Mutating a nanobody against a four-helix bundle copper-binding protein

The target is a four-helix bundle copper-binding protein from Nitrospirota: MSTSVQSVDQHRLDCIQACLDCARICNTCGDDMIGIDMSEDEEAQELMTRCIRLCRDCSDICLLAAQWMGRTSAFAVRLCAFCVEMCELCAGVCEQHAPHHAMCGDCAKECRRCAELCHKMVLESVPPSTGGTA

The starting binder is a nanobody, numbered sequentially along its chain: QVQLQESGGGLVQAGGSLRLSCAASGSTSNIRRMGWYRQAPGKEREQVAGINRGGITSYADSVKGRFTISRDNDTVYLQMNSLKPEDTAVYYCAAGVPRDERDRRAKFYWGQGTQVTVSS

Computed backbone of the complex, before any changes:
Amino acid sequence: MSTSVQSVDQHRLDCIQACLDCARICNTCGDDMIGIDMSEDEEAQELMTRCIRLCRDCSDICLLAAQWMGRTSAFAVRLCAFCVEMCELCAGVCEQHAPHHAMCGDCAKECRRCAELCHKMVLESVPPSTGGTA
Amino acid sequence: QVQLQESGGGLVQAGGSLRLSCAASGSTSNIRRMGWYRQAPGKEREQVAGINRGGITSYADSVKGRFTISRDNDTVYLQMNSLKPEDTAVYYCAAGVPRDERDRRAKFYWGQGTQVTVSS
Repeated sequence: MSTSVQSVDQHRLDCIQACLDCARICNTCGDDMIGIDMSEDEEAQELMTRCIRLCRDCSDICLLAAQWMGRTSAFAVRLCAFCVEMCELCAGVCEQHAPHHAMCGDCAKECRRCAELCHKMVLESVPPSTGGTA
Repeated sequence: QVQLQESGGGLVQAGGSLRLSCAASGSTSNIRRMGWYRQAPGKEREQVAGINRGGITSYADSVKGRFTISRDNDTVYLQMNSLKPEDTAVYYCAAGVPRDERDRRAKFYWGQGTQVTVSS
């Protein structure tokens, strides 16, 4: 068994940074699309509107998650679980819109990286089995 | 209300470089973002690079590290290095303007396009 204290603490620090990076790109990407009129392509227009809304919500949740992890809130892991859900939804919509707006591709990648690290935080909060069997 | 004039396209050997320029004229004070799109035969048009008023840039994965977008007032440039035959396409300049109440027409303006051909 070679799991180290550095390894566990580093996962939390990496997750905090991923959430901050995701929040920044989502905030920038969502704002960059506001006011652009794609009305000649109704499907793209609706997708863009949905992307804007999700980017804003995802940014908010990621910032809060970074803060709660930073001060080791008892609720940080629960928030990370919700952050996974938001980031994956946002990433999916941004991936669909990326051909129209390249920044959405970058946003989606950060969202998926953030979701992976938040998921790891959730998995690492589950105690290992103590070996008891029936 | 916004006119876009591209220049700088042409034929180049693989590994070479080109610099595209796009000058915006007309009602340009409200341009929020500019960018470059490309369309190869039989493919859908895709954004390869964008730059907003604050100078934030973005790139398609296929061109990251090789293409650089920059902006000087109402002119946008695309420096294309290490060109590959796959970069062969018509390149379009585009400018996005926020909707306002006085002009409800389309707010995304396009240039006429400039051909880039990369020979193998």

All structures and binding effects described here are computed predictions, not measurements.

1. How would you rate R33K in the binder's CDR1: helpful, harmful or neutral? Prediction: helpful. Like Arg33, lysine forms a salt bridge with target Asp32, hydrogen-bonds to His101 and touches Ile36, though it no longer lies against His101. A slimmer positive side chain may fit more easily, but no new contact explains the gain. R33K enters the parent sequence.

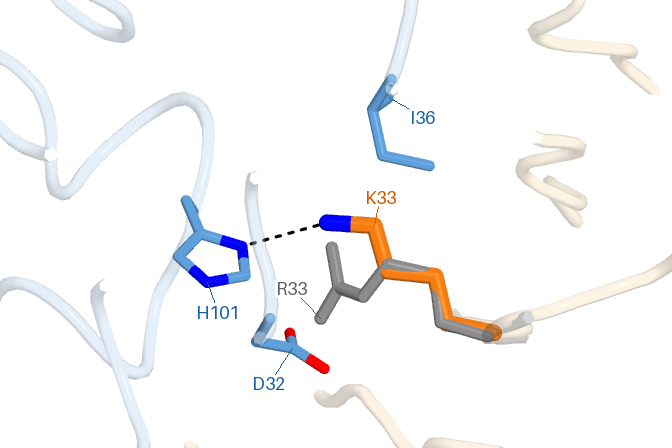
R33K near target Asp32, Ile36 and His101, with the old side chain gray, the new one orange and target residues blue. In every panel, a dashed line is a polar contact in that particular model; only those that persist from model to model count as bonds in the text.

2. Would G96L in CDR3 hurt how this binder sticks to the target? Prediction: no, it should help. Gly96 hardly reaches target Ile36, whereas leucine rests against it, plausibly burying hydrophobic surface. Nearby, binder Ala106 gains backbone hydrogen bonds with target Gly35 and Asp37, while binder Arg99 loses its bond to Gly35 and Lys33 leaves Ile36. G96L is kept.

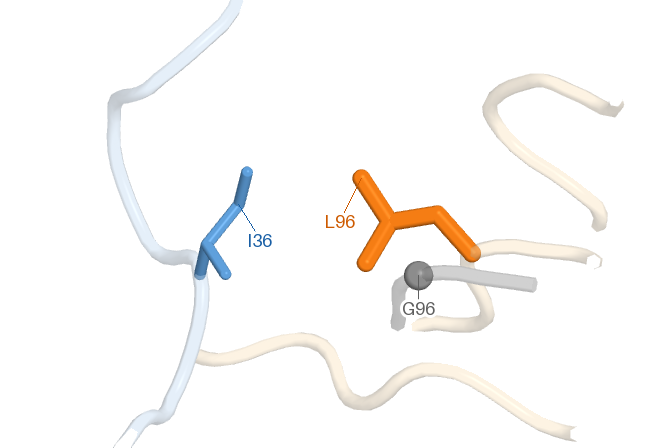
G96L beside target Ile36.

3. Do I56Y in CDR2 and R105K in CDR3 together affect binding? Prediction: they don't appear to. Binder Ile56 touches target Thr28; tyrosine also reaches Ile25 and Met103 and hydrogen-bonds to Asp106. Binder Arg105 only grazes target Gly35 and Asp37, while lysine settles against Asp37. The extra contacts bring no evident benefit, and the parent sequence stands.

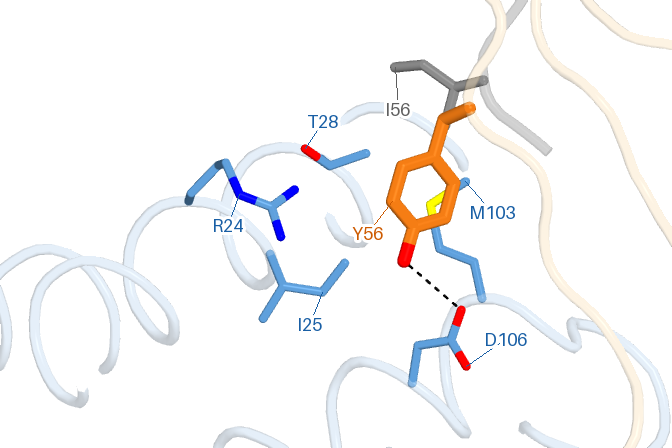
I56Y with target Arg24, Ile25, Thr28, Met103 and Asp106.

4. What does R105K alone do to recognition of the target? Prediction: recognition looks essentially the same. Both side chains are positive, and both merely brush target Gly35 and Asp37. Taken with the previous candidate, this suggests that I56Y is roughly neutral too. The mutation is not adopted.

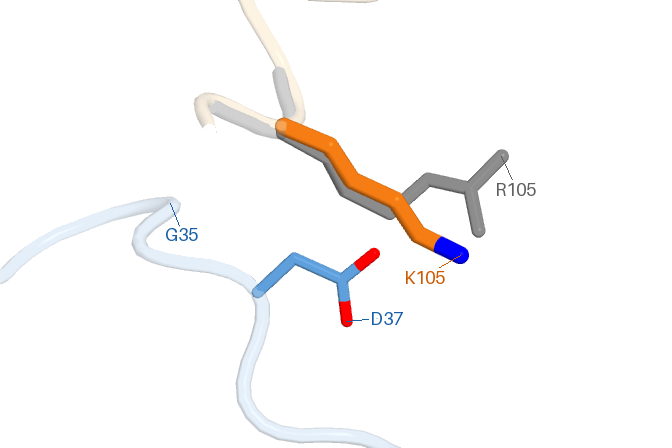
R105K near target Gly35 and Asp37.

5. Is the A106R variant, changed in CDR3, going to bind worse? Prediction: yes, worse. Arginine retains alanine's backbone bonds with target Gly35 and Asp37, leans on Gly35 and hydrogen-bonds to the Ile34 backbone. Meanwhile, binder Arg32 loses its bonds to the backbone of target Asp32 and Ile34. Two positive side chains may be competing for one spot. Ala106 stays for now.

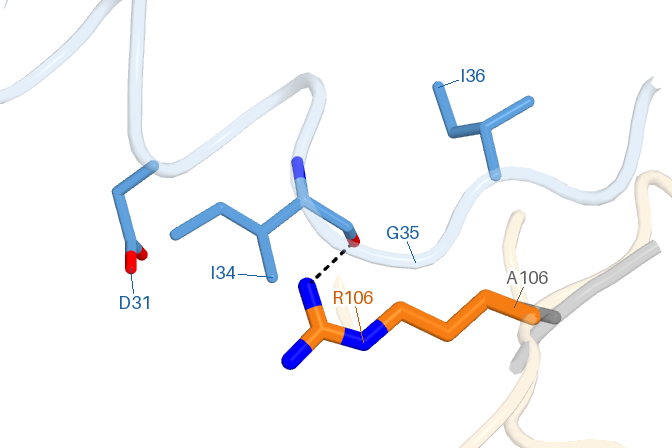
A106R with target Asp31, Ile34, Gly35 and Ile36.

6. Are R53S and T57I, both in CDR2, helpful, harmful or neutral as a pair? Prediction: helpful. Neither position holds a lasting contact with the target before or after, so contacts cannot explain the gain. An effect on the loop's shape is possible, but neither mutation can be credited alone. Both join the parent sequence.

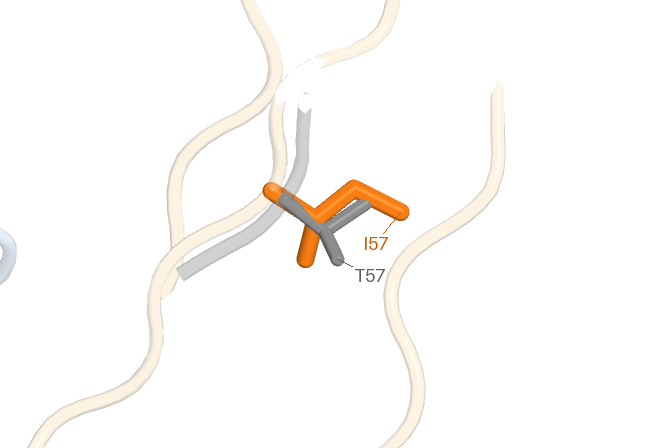
T57I, with no target residue close enough to be drawn.

7. Would I56Y combined with P98L in CDR3 hurt binding? Prediction: yes, it should hurt. Binder Tyr56 again extends beyond target Thr28 to Ile25, Met103 and Asp106, while position 98 has no stable target contact as proline or leucine. Since I56Y seemed harmless earlier, suspicion falls on losing a proline that may stiffen CDR3, although P98L is not tested alone. Both are discarded.

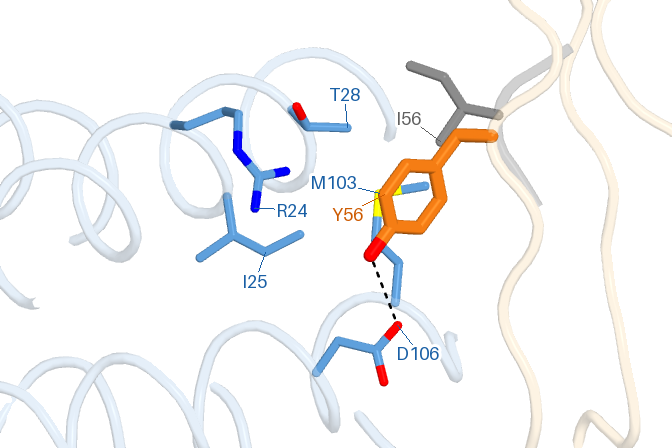
I56Y among target Arg24, Ile25, Thr28, Met103 and Asp106.

8. Do S58F in CDR2 and A106Y in CDR3 affect binding? Prediction: it seems so, as binding weakens greatly. Binder Phe58 meets target Ala102 and Met103 just as serine does, and Tyr106 keeps the backbone bonds with Gly35 and Asp37. Binder Lys107 even gains a salt bridge with target Glu40, and Arg99 a contact with Asp37. The contacts leave the drop unexplained, though either ring might be too bulky. Neither is kept.

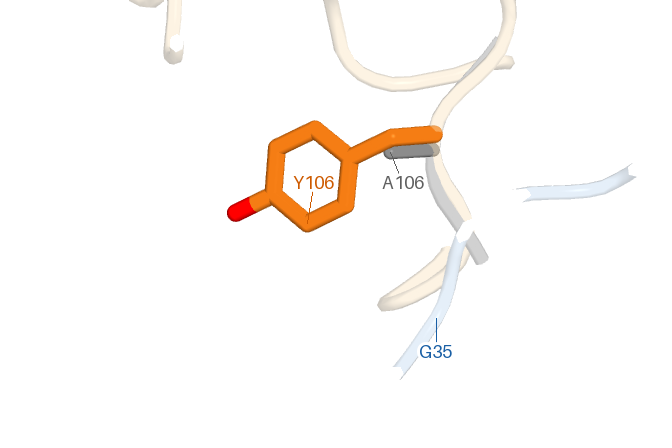
A106Y beside target Gly35.

9. How does I56Y paired with A106L change recognition? Prediction: it remains about the same. Binder Tyr56 makes its familiar wider contacts, and Leu106 adds packing against target Gly35 and Ile36 to the backbone bonds alanine makes. Binder Arg32 loses its bonds to the backbone of target Asp32 and Ile34, while Lys33 gains one to Asp32. Gains and losses may cancel, and the parent sequence is unchanged.

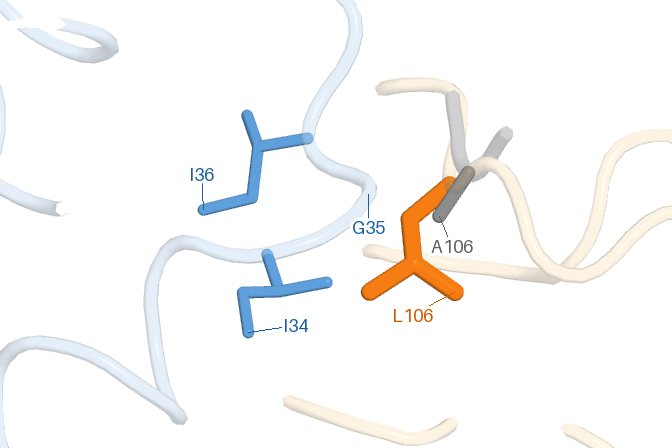
A106L with target Ile34, Gly35 and Ile36.

10. Will the variant with L96F and R105T, both in CDR3, bind worse? Prediction: yes, far worse. In the parent sequence, Leu96 sits against target Ile36 and Arg105 skims Gly35. The candidate has no reliably modelled position on the target, so its contacts cannot be read. A rigid ring at 96 or the lost charge at 105 could be responsible. Both mutations are dropped.

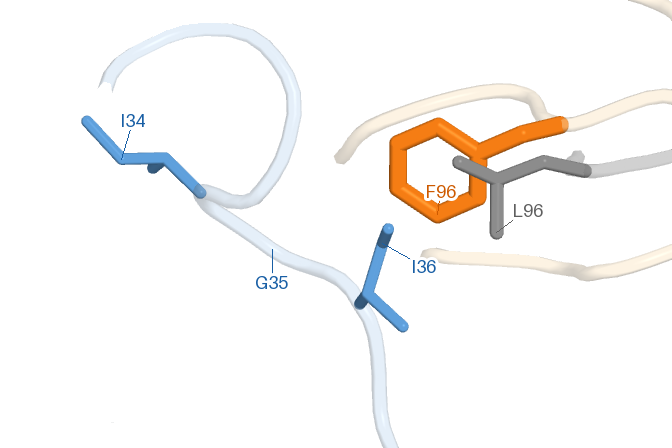
L96F with target Ile34, Gly35 and Ile36.

11. How would you rate R32N in CDR1 together with A106L? Prediction: the pair helps. Binder Asn32 gives up arginine's bonds to the backbone of target Asp32 and Ile34, and Tyr37 loses its bond to target His100. Leu106 keeps its backbone bonds and nestles against target Gly35 and Ile36. Because Arg32 also loses those bonds in candidate 9, a shorter residue may suit leucine better as a neighbor, though neither mutation is isolated. Both are carried forward.

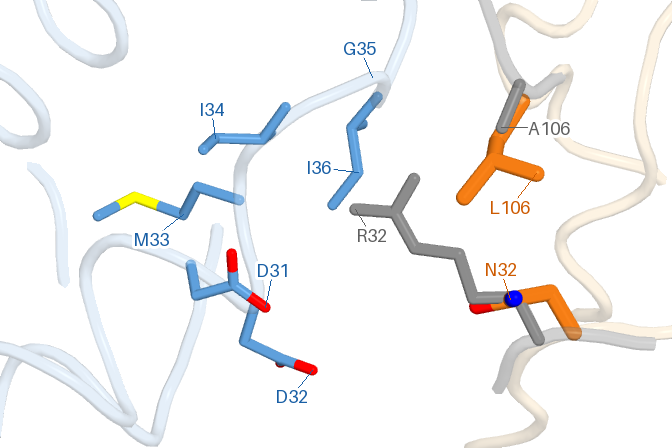
A106L and R32N with target Asp31, Asp32, Met33, Ile34, Gly35 and Ile36.

12. Would L106I and F108I, both in CDR3, hurt how the binder sticks? Prediction: yes, badly. Binder Ile106 retains the backbone bonds and the contact with target Gly35 but no longer reaches Ile36. Ile108 still touches Ile36, as phenylalanine does, and binder Arg105 loses the salt bridge it has with target Asp37 in the parent sequence. Shape seems to matter as well as hydrophobicity, though the blame cannot be divided. Neither is retained.

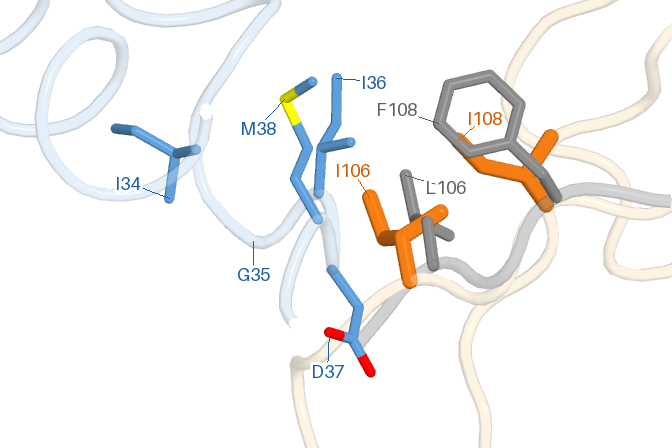
L106I and F108I with target Ile34, Gly35, Ile36, Asp37 and Met38.

13. Do N52G in CDR2 and L96Y in CDR3 affect binding? Prediction: apparently so, with binding much weaker. Glycine removes binder Asn52's hydrogen bond to target Asp32, while Tyr96 touches Ile36 as leucine does. The missing bond is one plausible cause. A poorly fitting ring is another, since both candidates with an aromatic at 96 fare badly, though each carries a second mutation. The parent sequence stands.

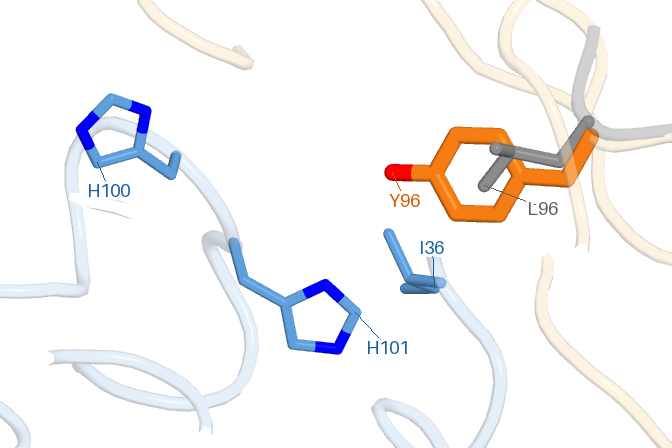
L96Y with target Ile36, His100 and His101.

14. What is the effect of F108W in CDR3 on recognition? Prediction: recognition suffers. Binder Phe108 lies against target Ile36, but tryptophan scarcely touches it, suggesting that the larger ring cannot settle in the same place. Binder Lys33 also loses its packing against target Asp32, although Tyr37 regains its bond to the His100 backbone. Phe108 stays.

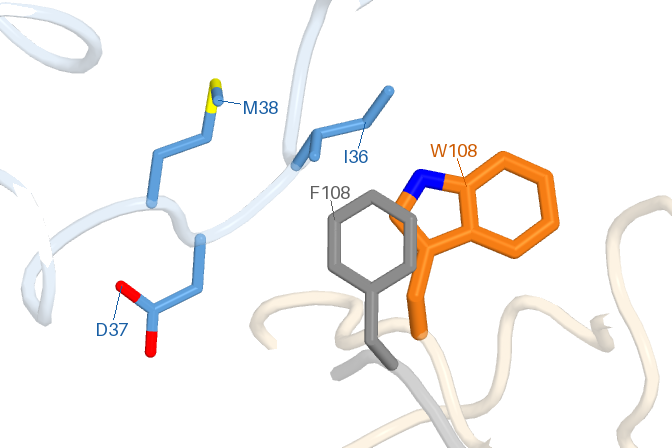
F108W with target Ile36, Asp37 and Met38.

15. Is the S58P variant, changed in CDR2, going to bind worse? Prediction: yes, worse. Proline preserves serine's contacts with target Ala102 and Met103, and binder Asn52 moves against target Asp32. However, binder Ile56 leaves target Thr28, and Arg105 loses its salt bridge with Asp37. Proline's constrained backbone may shift how the binder sits. Ser58 is retained.

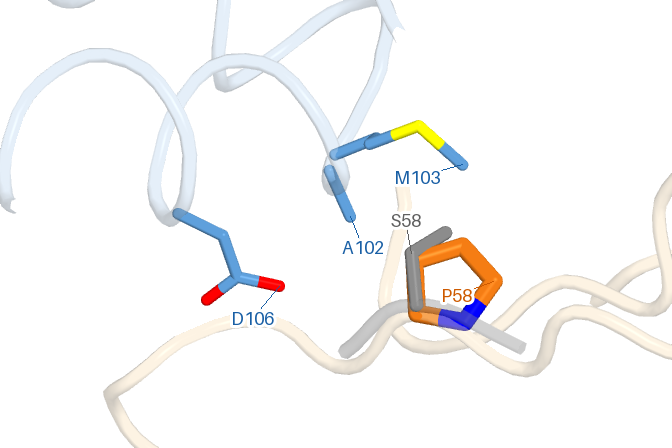
S58P with target Ala102, Met103 and Asp106.

The best design is candidate 11, which carries R32N, R33K, R53S, T57I, G96L and A106L. It is predicted to bind far better than the starting nanobody, with a confidently modelled interface: QVQLQESGGGLVQAGGSLRLSCAASGSTSNINKMGWYRQAPGKEREQVAGINSGGIISYADSVKGRFTISRDNDTVYLQMNSLKPEDTAVYYCAALVPRDERDRRLKFYWGQGTQVTVSS

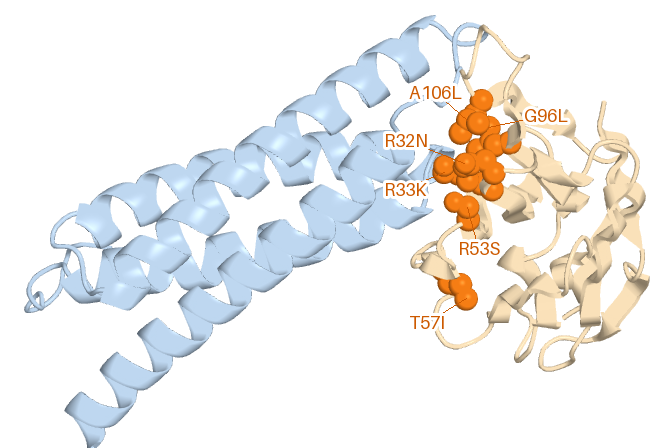
The final complex, with the target pale blue, the binder pale orange and side chains that differ from the start shown as orange spheres.

What does this target want from a binder? The predictions favor hydrophobic side chains around its loop residue Ile36, supplied by binder Leu96, Leu106 and Phe108, with the backbone of 106 bonded to target Gly35 and Asp37. They also favor positive or polar partners for its acidic residues: binder Lys33 and Asn52 for Asp32, and Arg99 and Arg105 for Asp37.

On the target's helices, binder Ile56 and a small Ser58 cover Thr28, Ala102 and Met103. The binder's framework contributes too, with Glu46 and Gln47 at target Pro99 and Ala102, and with Asp61 and Lys64 forming salt bridges to Lys109 and Asp106, although no candidate tests these positions.

The predictions argue against tryptophan at binder position 108, proline at 58, and arginine at 106 while Arg32 is present. Paired mutations suggest, less firmly, avoiding aromatics at 58, 96 and 106, isoleucine at 106 and 108, and the loss of Asn52, Pro98 or the positive charge at 105. As Tyr56 illustrates, extra contacts alone need not improve predicted binding.